Side-chain changes in a nanobody modelled against a Streptomyces response regulator

Target, a Streptomyces response regulator (possibly one domain of it): MTAPLVPPAVPGGPLRVLICDDNTMLRTALGDVIEAQPDLVLAGSAADAAEAIRLATVERPHVVVLDVRFPGGGPYTAEQILRAVPGARVLAFSAYGDQGPRSEMAAVGVAGYLVKGITNAQLLAEVRALGAQAFRAT

Starting binder, a 114-residue nanobody: DVQLQESGGGLVQAGGSLRLSCAASGSVSRFLAMGWWRQAPGKEREFVARINRRGKILLADSVKGRFTISIDSAENTLALQMNRLKPEDTAVYYCFAANPPYYWGQGTQVTVSS

The two are predicted to dock like this:
């Protein structure tokens, strides 16, 4: 499927994506990548755990792209978001060569794990795949 | 609950202009984004334009340079100014608002002749 350029009928609409990364340049660039996609919309961007948890609770994102070295703790942030918004899917996003956080993130229930430095196309494909799984209990 | 109501559709000759409006029953500043999609007979619904909460605009390539999207917070409306219309722009135009849940208008017909 070449993906819907048109949202399906109600409840179809663009996937809501929250970006969590303390690097301002990266956070802005990722937000721009998301906002350029008709099937995606930026739910917000956060630089620390408290902001991320608040935004997730209010905006109920389908997918959270979360820096594993996020201030306040990547695994902690993921766990709190999934507790508050169980239907959300967390995509861990780690620096190249940083393998330490992978098992911690898996343990708290993140749905995917990507290394920074991948292409925008690869990131978007994973966001879309996880977004399709979000809120599937209904 | 939010309701969206489109207006401004109609029949226009190629090269002409139309301005679509979408009135929202709730504050437009609450939405992550508002925008327009369109559907021509026998075709899939396609993206036209979107404006997000921060004012960032996304336009489909097929309408860049011809269509302008804006929000009037005082009137709580979304507008689509459509210039240099072509027969290929003939479609039902749907307003949408992105907020959990999503909201869609009923659609307004735009017909561009010859």
């Amino acid at each position: 499927m070449t993906a819907p350029l048109v949202p399906p009928a109600v409840p179809g609409g663009p996937l809501r994506v929250l970006i969590c990364d303390d690097n301002t340049m990266l956070r802005t660039a990722l937000g721009d990548v998301i906002e350029a996609q008709p099937d995606l919309v930026l739910a917000g961007s956060a630089a620390d755990a408290a902001e991320a948890i608040r935004l997730a609770t209010v905006e109920r994102p389908h997918v959270v792209v979360l820096d594993v070295r996020f201030p306040g703790g990547g695994p902690y942030t993921a766990e709190q978001i999934l507790r508050a918004v169980p239907g959300a899917r967390v995509l861990a996003f780690s620096a190249y060569g940083d393998q330490g956080p992978r098992s911690e993130m898996a343990a708290v229930g993140v749905a995917g794990y990507l290394v920074k430095g991948i292409t925008n196309a690869q990131l978007l494909a994973e966001v879309r795949a996880l977004g399709a799984q979000a809120f599937r209990a209904t | 609950d939010v309701q969206l109501q489109e207006s401004g559709g109609g029949l226009v000759q190629a090269g002409g202009s139309l301005r679509l409006s979408c009135a929202a029953s709730g504050s437009v500043s609450r939405f992550l984004a508002m925008g327009w999609w369109r559907q021509a007979p026998g075709k899939e619904r396609e993206f036209v334009a979107r404006i997000n909460r921060r004012g960032k605009i996304l336009l489909a390539d097929s309408v860049k340079g011809r269509f302008t999207i804006s929000i009037d917070s005082a009137e709580n409306t979304l507008a689509l100014q459509m210039n240099r219309l072509k027969p290929e722009d003939t479609a039902v135009y749907y307003c949408f608002a992105a907020n959990p849940p999503y909201y869609w208008g009923q659609g307004t017909q735009v017909t561009v002749s010859s």

The modelled site combined a helical stretch of the target (Asp32, Glu35, Ala36), the loop after it (Gln37, Pro38), neighbouring strands (Arg16, Leu40, Val41), nearby Ala43 and Glu59, and a proline-rich N-terminal segment. The binder's CDR2 loop faced the helix, CDR1 lay over the strands, and CDR3 met the N-terminal segment. Residues are numbered sequentially along each chain, not by an antibody scheme.

None of these binders was made or assayed, and all structures and binding effects were computed. Each round altered the parent, meaning the best binder up to that point, and was compared with it.

Round 1. Four binder residues were changed: leucine 32 to isoleucine, arginine 53 to glutamine, leucine 58 to phenylalanine and phenylalanine 96 to leucine. On the target, Leu32 had rested against Arg16, Val41 and Ala43, Arg53 had formed a salt bridge with Glu59, Leu58 had covered Ala36 and Pro38, and Phe96 had touched Pro14. As long as these changes were included, the binder was predicted to underperform the parent by a wide margin. No reliable binding arrangement emerged. Three nonpolar contacts had been reshaped and a charge removed at once, so the cause could not be singled out.

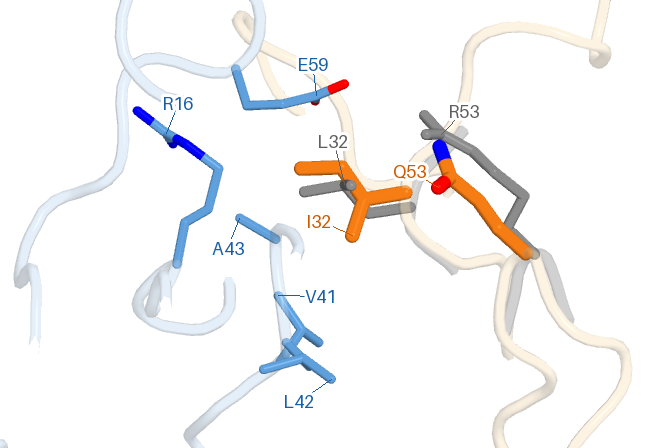
Leucine 32 to isoleucine and arginine 53 to glutamine near the target's Arg16, Val41, Ala43 and Glu59, with old side chains gray, new ones orange and target residues blue. Here and below, any dashes link polar atoms that lie close in one sampled model; the discussion ignores those that don't recur across predictions.

Round 2. The changes were leucine 32 to serine, leucine 58 to phenylalanine, alanine 98 to glutamate and tyrosine 102 to leucine. The leucines had made the contacts just described. In CDR3, Ala98 had grazed the target's Pro14, while Tyr102 had lain along its Gly13 and Pro14, hydrogen bonding to the Pro14 backbone and to Arg16. The binder bearing these changes was predicted to stick far worse than the parent. Its position on the target was uncertain. Lost nonpolar surface and a new charge beside a proline were plausible, but unseparated, causes.

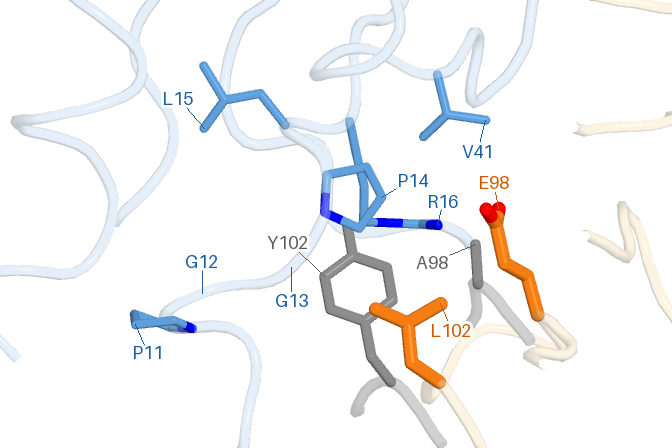
Tyrosine 102 to leucine and alanine 98 to glutamate near the target's Gly13, Pro14 and Arg16.

Round 3. The single change was arginine 50 to aspartate, in CDR2. Arg50 had hydrogen bonded to the target backbone at Glu35, Gln37, Pro38 and Leu40, and had formed a salt bridge with Glu35. For predicted binding, the change was severely detrimental. The variant could not be placed with confidence. Arginine can donate hydrogen bonds to several backbone carbonyls at once, whereas the short, negative aspartate donates none and would probably be repelled by Glu35.

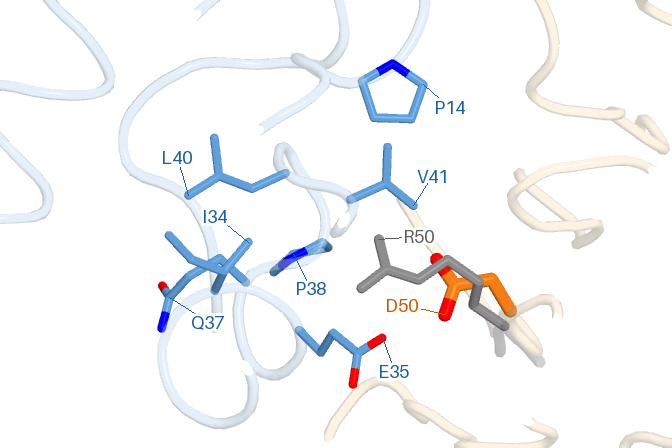
Arginine 50 to aspartate near the target's Glu35, Gln37, Pro38 and Leu40.

Round 4. The change was leucine 58 to tyrosine, at the CDR2 residue that had covered the target's Ala36 and Pro38. With it, the modelled binder appeared to bind much less tightly. Tyr58 lay against the target's Glu35 and Ala36 and no longer met Pro38. The binder's Arg50 lost its salt bridge, and its framework Trp104 moved from the target's Pro7 to Val10. This small nonpolar patch probably suited a compact aliphatic group better than a broad ring.

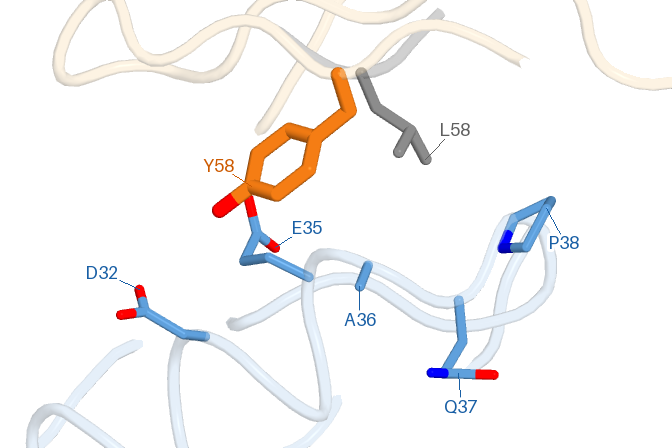
Leucine 58 to tyrosine near the target's Glu35, Ala36 and Pro38.

Round 5. The change was lysine 56 to arginine, in CDR2. Lys56 had formed a salt bridge with the target's Asp32 and leaned on its Glu35. As long as this change was included, the binder was expected to track the parent closely. Arg56 kept both interactions and added some packing against Asp32, suggesting that the two cations were interchangeable here. The starting binder remained the parent.

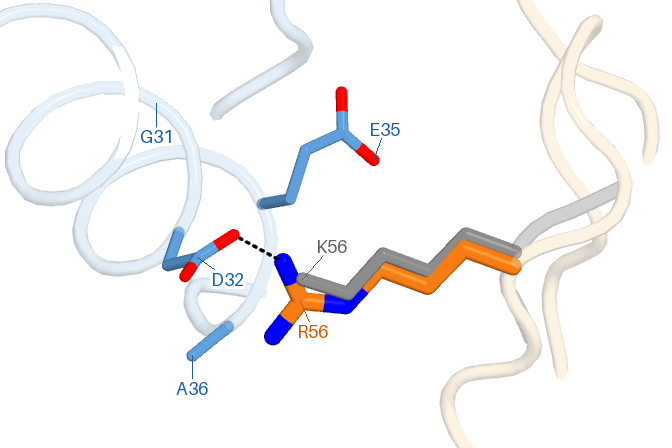
Lysine 56 to arginine near the target's Asp32 and Glu35.

Round 6. The changes were leucine 32 to phenylalanine, arginine 53 to alanine, phenylalanine 96 to tryptophan and tyrosine 102 to arginine. On the target, Leu32 had touched the patch around Val41, Arg53 had paired with Glu59, and both aromatic residues had met Pro14. The binder bearing these changes was computed to stick much worse than the parent. No dependable complex was obtained. The larger side chains may have crowded the interface, and Arg102 may have been repelled by the target's Arg16, but neither idea was tested alone.

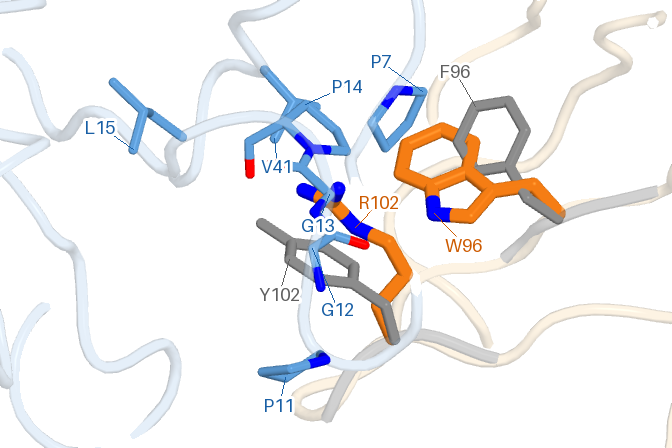
Tyrosine 102 to arginine and phenylalanine 96 to tryptophan, laid onto the parent's pose near the target's Gly13 and Pro14.

Round 7. The changes were leucine 32 to tyrosine, arginine 50 to asparagine, leucine 58 to tyrosine and alanine 98 to methionine. They replaced both leucine contacts, the arginine's bonds to the target backbone and a light touch on the target's Pro14. For predicted binding, the combination was highly detrimental. The model settled on no clear pose. Tyr58 had already been costly alone, and asparagine was probably too short to reproduce the bonds of Arg50.

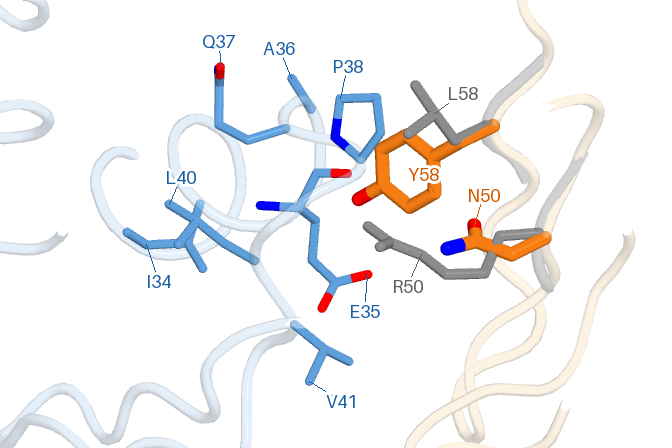
Arginine 50 to asparagine and leucine 58 to tyrosine, laid onto the parent's pose near the target's Glu35, Ala36, Pro38 and Leu40.

Round 8. The changes were leucine 32 to glutamate, arginine 54 to aspartate, leucine 58 to phenylalanine and asparagine 99 to glutamate. Both leucines had packed against the target, Arg54 in CDR2 had only brushed its Glu35 and Leu42, and Asn99 in CDR3 had made no lasting contact. With these changes, the modelled binder appeared to bind far less tightly. Its placement was again unresolved. Three new carboxylates may have been unwelcome at an already acidic site, although the ring at position 58 could also have been responsible.

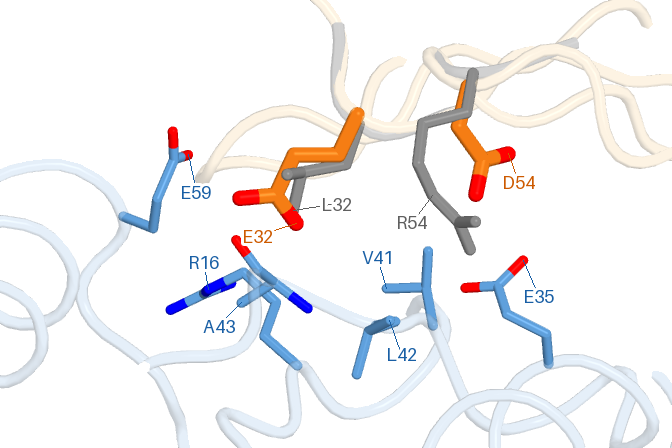
Leucine 32 to glutamate and arginine 54 to aspartate, laid onto the parent's pose near the target's Glu35, Val41, Leu42 and Glu59.

Round 9. The changes were lysine 56 to arginine, alanine 98 to valine, asparagine 99 to serine and proline 100 to serine. Lys56 had paired with the target's Asp32, Ala98 had just reached its Pro14, Asn99 had lacked a steady partner, and Pro100 had rested on its Arg16. As long as these changes were included, the binder was predicted to outbind the parent, and it became the new parent. Arg56 kept the salt bridge, Val98 packed against the target's Pro14 and Arg16, the Ser99 backbone hydrogen bonded to Arg16, and Ser100 met the target's Arg60. Since Arg56 alone had been neutral, the gain probably came from CDR3 as a group, where valine added nonpolar surface and removing a proline may have let the backbone adjust.

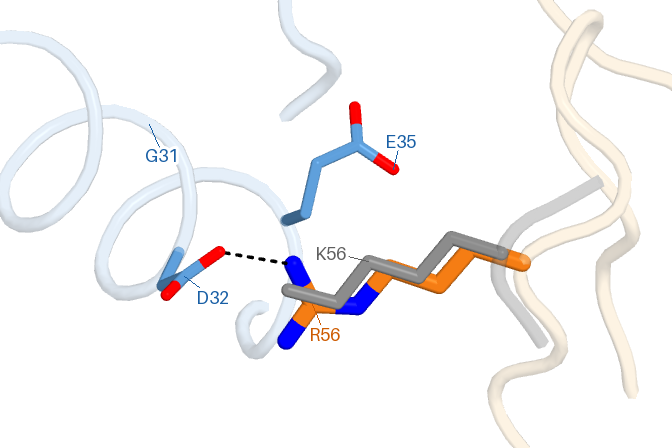
Lysine 56 to arginine near the target's Gly31, Asp32 and Glu35.

Round 10. The change was tyrosine 102 to phenylalanine. In this parent, Tyr102 had touched the target's Gly12, Gly13, Pro14 and His62, hydrogen bonding to His62 and the Pro14 backbone. The binder bearing the change was predicted to stick better than the parent and replaced it. Phe102 lost those hydrogen bonds and lay along the target from Pro11 to Pro14. Without its hydroxyl, the ring may have settled more easily on this glycine- and proline-rich stretch.

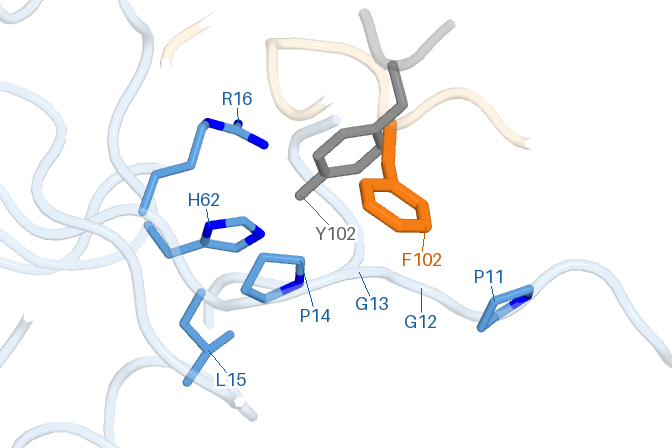
Tyrosine 102 to phenylalanine near the target's Pro11 to Pro14 and His62.

Round 11. The change was arginine 53 to glycine, at the CDR2 residue that had formed a salt bridge with the target's Glu59. For predicted binding, it was roughly neutral, and the parent was kept. Gly53 made no persistent contact. The bridge evidently contributed little, perhaps because water competes well for exposed charges.

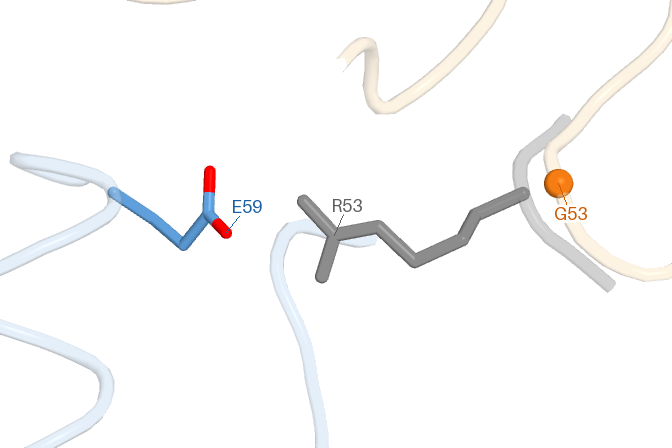
Arginine 53 to glycine near the target's Glu59.

Round 12. The changes were asparagine 52 to serine, arginine 53 to lysine, phenylalanine 96 to tyrosine and phenylalanine 102 to threonine. Asn52 had touched and hydrogen bonded to the target's Glu35, Arg53 had paired with its Glu59, Phe96 no longer had a steady contact, and Phe102 had lined its Pro11 to Pro14. With these changes, the modelled binder appeared to bind more tightly, and all four were carried forward. Ser52 kept the bond to Glu35, Lys53 hardly reached Glu59, Tyr96 packed against Pro14, and Thr102 touched Gly13 and hydrogen bonded to the Gly12 backbone. The binder's unchanged Arg54 now formed salt bridges with the target's Asp32 and Glu35 and touched its Leu42, while Arg50 gave up its salt bridge and its bond to Pro38. The smaller serine may have made room for this rearrangement, but no single change could be credited.

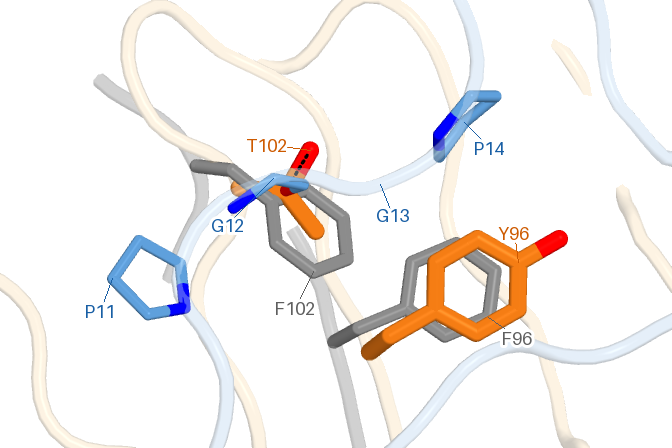
Phenylalanine 102 to threonine and phenylalanine 96 to tyrosine near the target's Pro11 to Pro14.

Round 13. The changes were leucine 32 to methionine, leucine 58 to valine, valine 98 to phenylalanine and serine 100 to histidine. On the target, Leu32 had touched Arg16, Val41, Ala43 and Glu59, Leu58 had covered Ala36 and Pro38, Val98 had met Pro14 and Val41, and Ser100 had hydrogen bonded to Arg16 and touched Arg60. As long as these changes were included, the binder was expected to fall far short of the parent. No convincing pose was found. All three aliphatic replacements stayed nonpolar, so shape may have mattered, though the histidine could not be excluded.

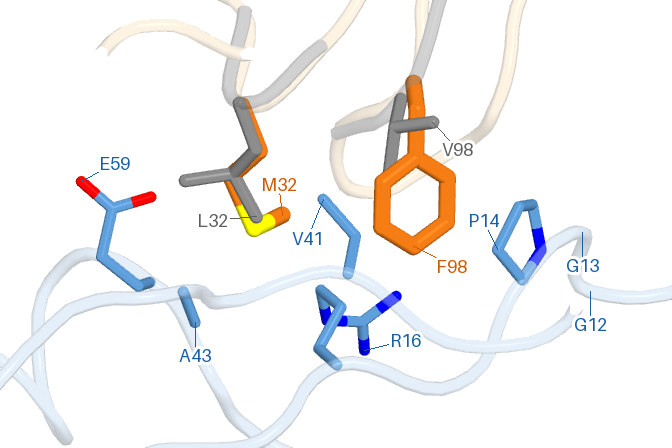
Leucine 32 to methionine and valine 98 to phenylalanine near the target's Pro14, Arg16, Val41 and Ala43.

Round 14. The change was arginine 50 to tyrosine. Arg50 had hydrogen bonded to the target backbone at Glu35, Gln37 and Leu40. The binder bearing this change was predicted to stick far worse than the parent. Tyr50 kept only the bond to Glu35, and the binder's Ser100 lost its bond to the target's Arg16. Because this parent had no Arg50 salt bridge to lose, the arginine's value probably lay largely in its backbone bonds, which one hydroxyl could not replace.

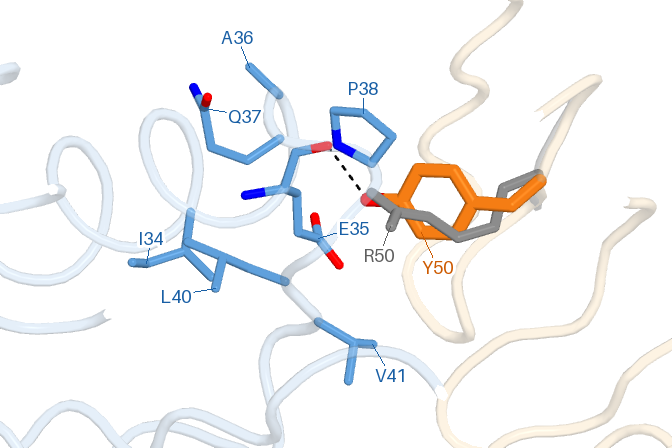
Arginine 50 to tyrosine near the target's Glu35, Gln37 and Leu40.

Round 15. The changes were leucine 32 to isoleucine, arginine 54 to tyrosine, leucine 58 to aspartate and serine 100 to threonine. The leucines and Ser100 had made the contacts given in round 13, and Arg54 had bridged the target's Asp32 and Glu35 while touching its Leu42. For predicted binding, the set was strongly detrimental. The binder shifted on the target. Ile32 kept the leucine's partners, but Tyr54 only skimmed the target's Ala43, Leu55 and Glu59, Asp58 sat close to its like-charged Glu35, and Thr100 packed against its Arg16 without hydrogen bonding. The binder's Ser52 lost its bond to Glu35, and Arg50 regained that salt bridge but lost its bond to Gln37. Removing a cation and adding an anion beside the acidic helix was the likeliest cause.

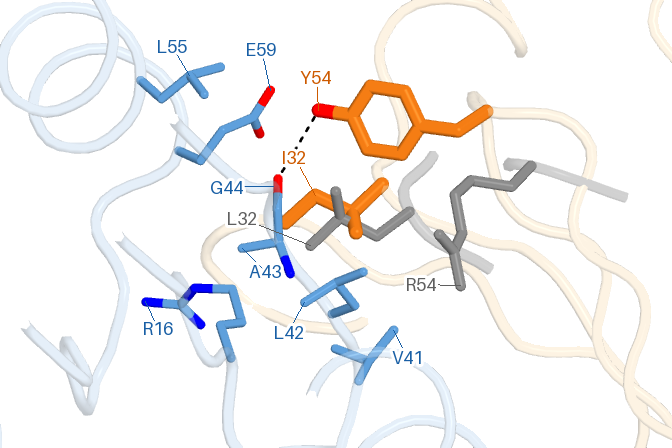
Leucine 32 to isoleucine and arginine 54 to tyrosine near the target's Arg16, Val41, Ala43, Leu55 and Glu59.

Round 16. The change was arginine 56 to alanine. Arg56 had formed a salt bridge with the target's Asp32 and leaned on its Glu35. With this change, the modelled binder appeared to bind about as tightly, and the parent was kept. Ala56 made only marginal contact with Glu35. The bridge may have been redundant, since the binder's Arg54 also paired with Asp32.

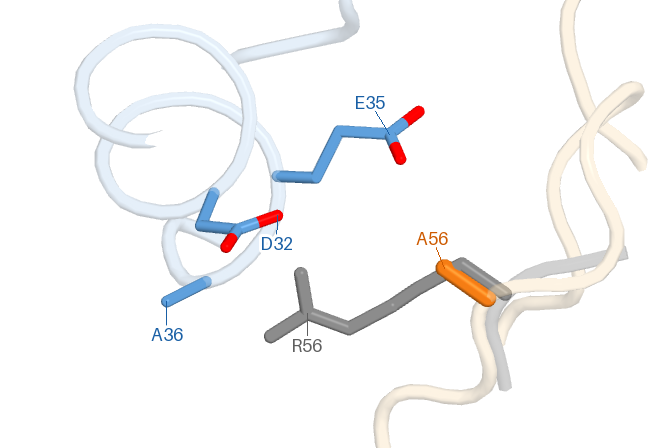
Arginine 56 to alanine near the target's Asp32, Glu35 and Ala36.

The best binder overall came from round 12. It had a confidently modelled interface and was predicted to bind far better than the starting design. It differed from that design by Ser52, Lys53, Arg56, Tyr96, Val98, Ser99, Ser100 and Thr102.

Final binder: DVQLQESGGGLVQAGGSLRLSCAASGSVSRFLAMGWWRQAPGKEREFVARISKRGRILLADSVKGRFTISIDSAENTLALQMNRLKPEDTAVYYCYAVSSPTYWGQGTQVTVSS

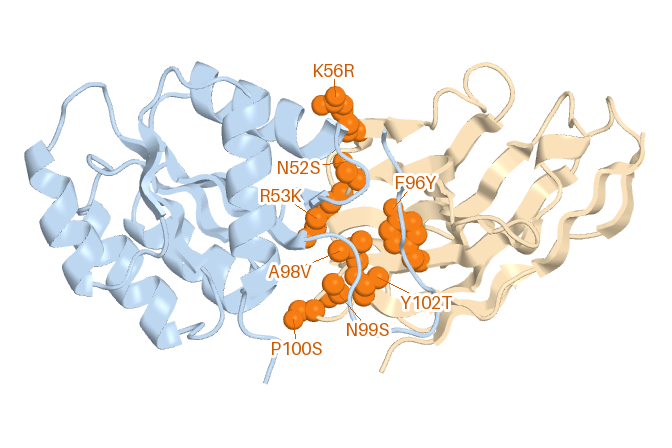
The whole final complex, with the target pale blue, the binder pale orange and side chains that differ from the start shown as orange spheres.

Against this target, the predictions most clearly favored two binder residues: arginine at position 50, donating hydrogen bonds to the target backbone from Glu35 to Leu40, and leucine at 58, covering the target's Ala36 and Pro38. They also favored leucine at 32 over the target's Val41 patch, although it was never changed alone. The acidic helix was best met by binder Arg54 and a small hydrogen-bonding residue at 52, whereas the salt bridges from positions 53 and 56 were each dispensable. In CDR3, the favored combination was tyrosine at 96 and valine at 98 against the target's Pro14, serines at 99 and 100 beside its Arg16, and threonine at 102 along its glycines. The predictions argued against replacing Arg50, putting a ring at 58 or bringing negative charge near the target's Asp32 and Glu35, and, less directly, against bulky residues at binder positions 32 and 98.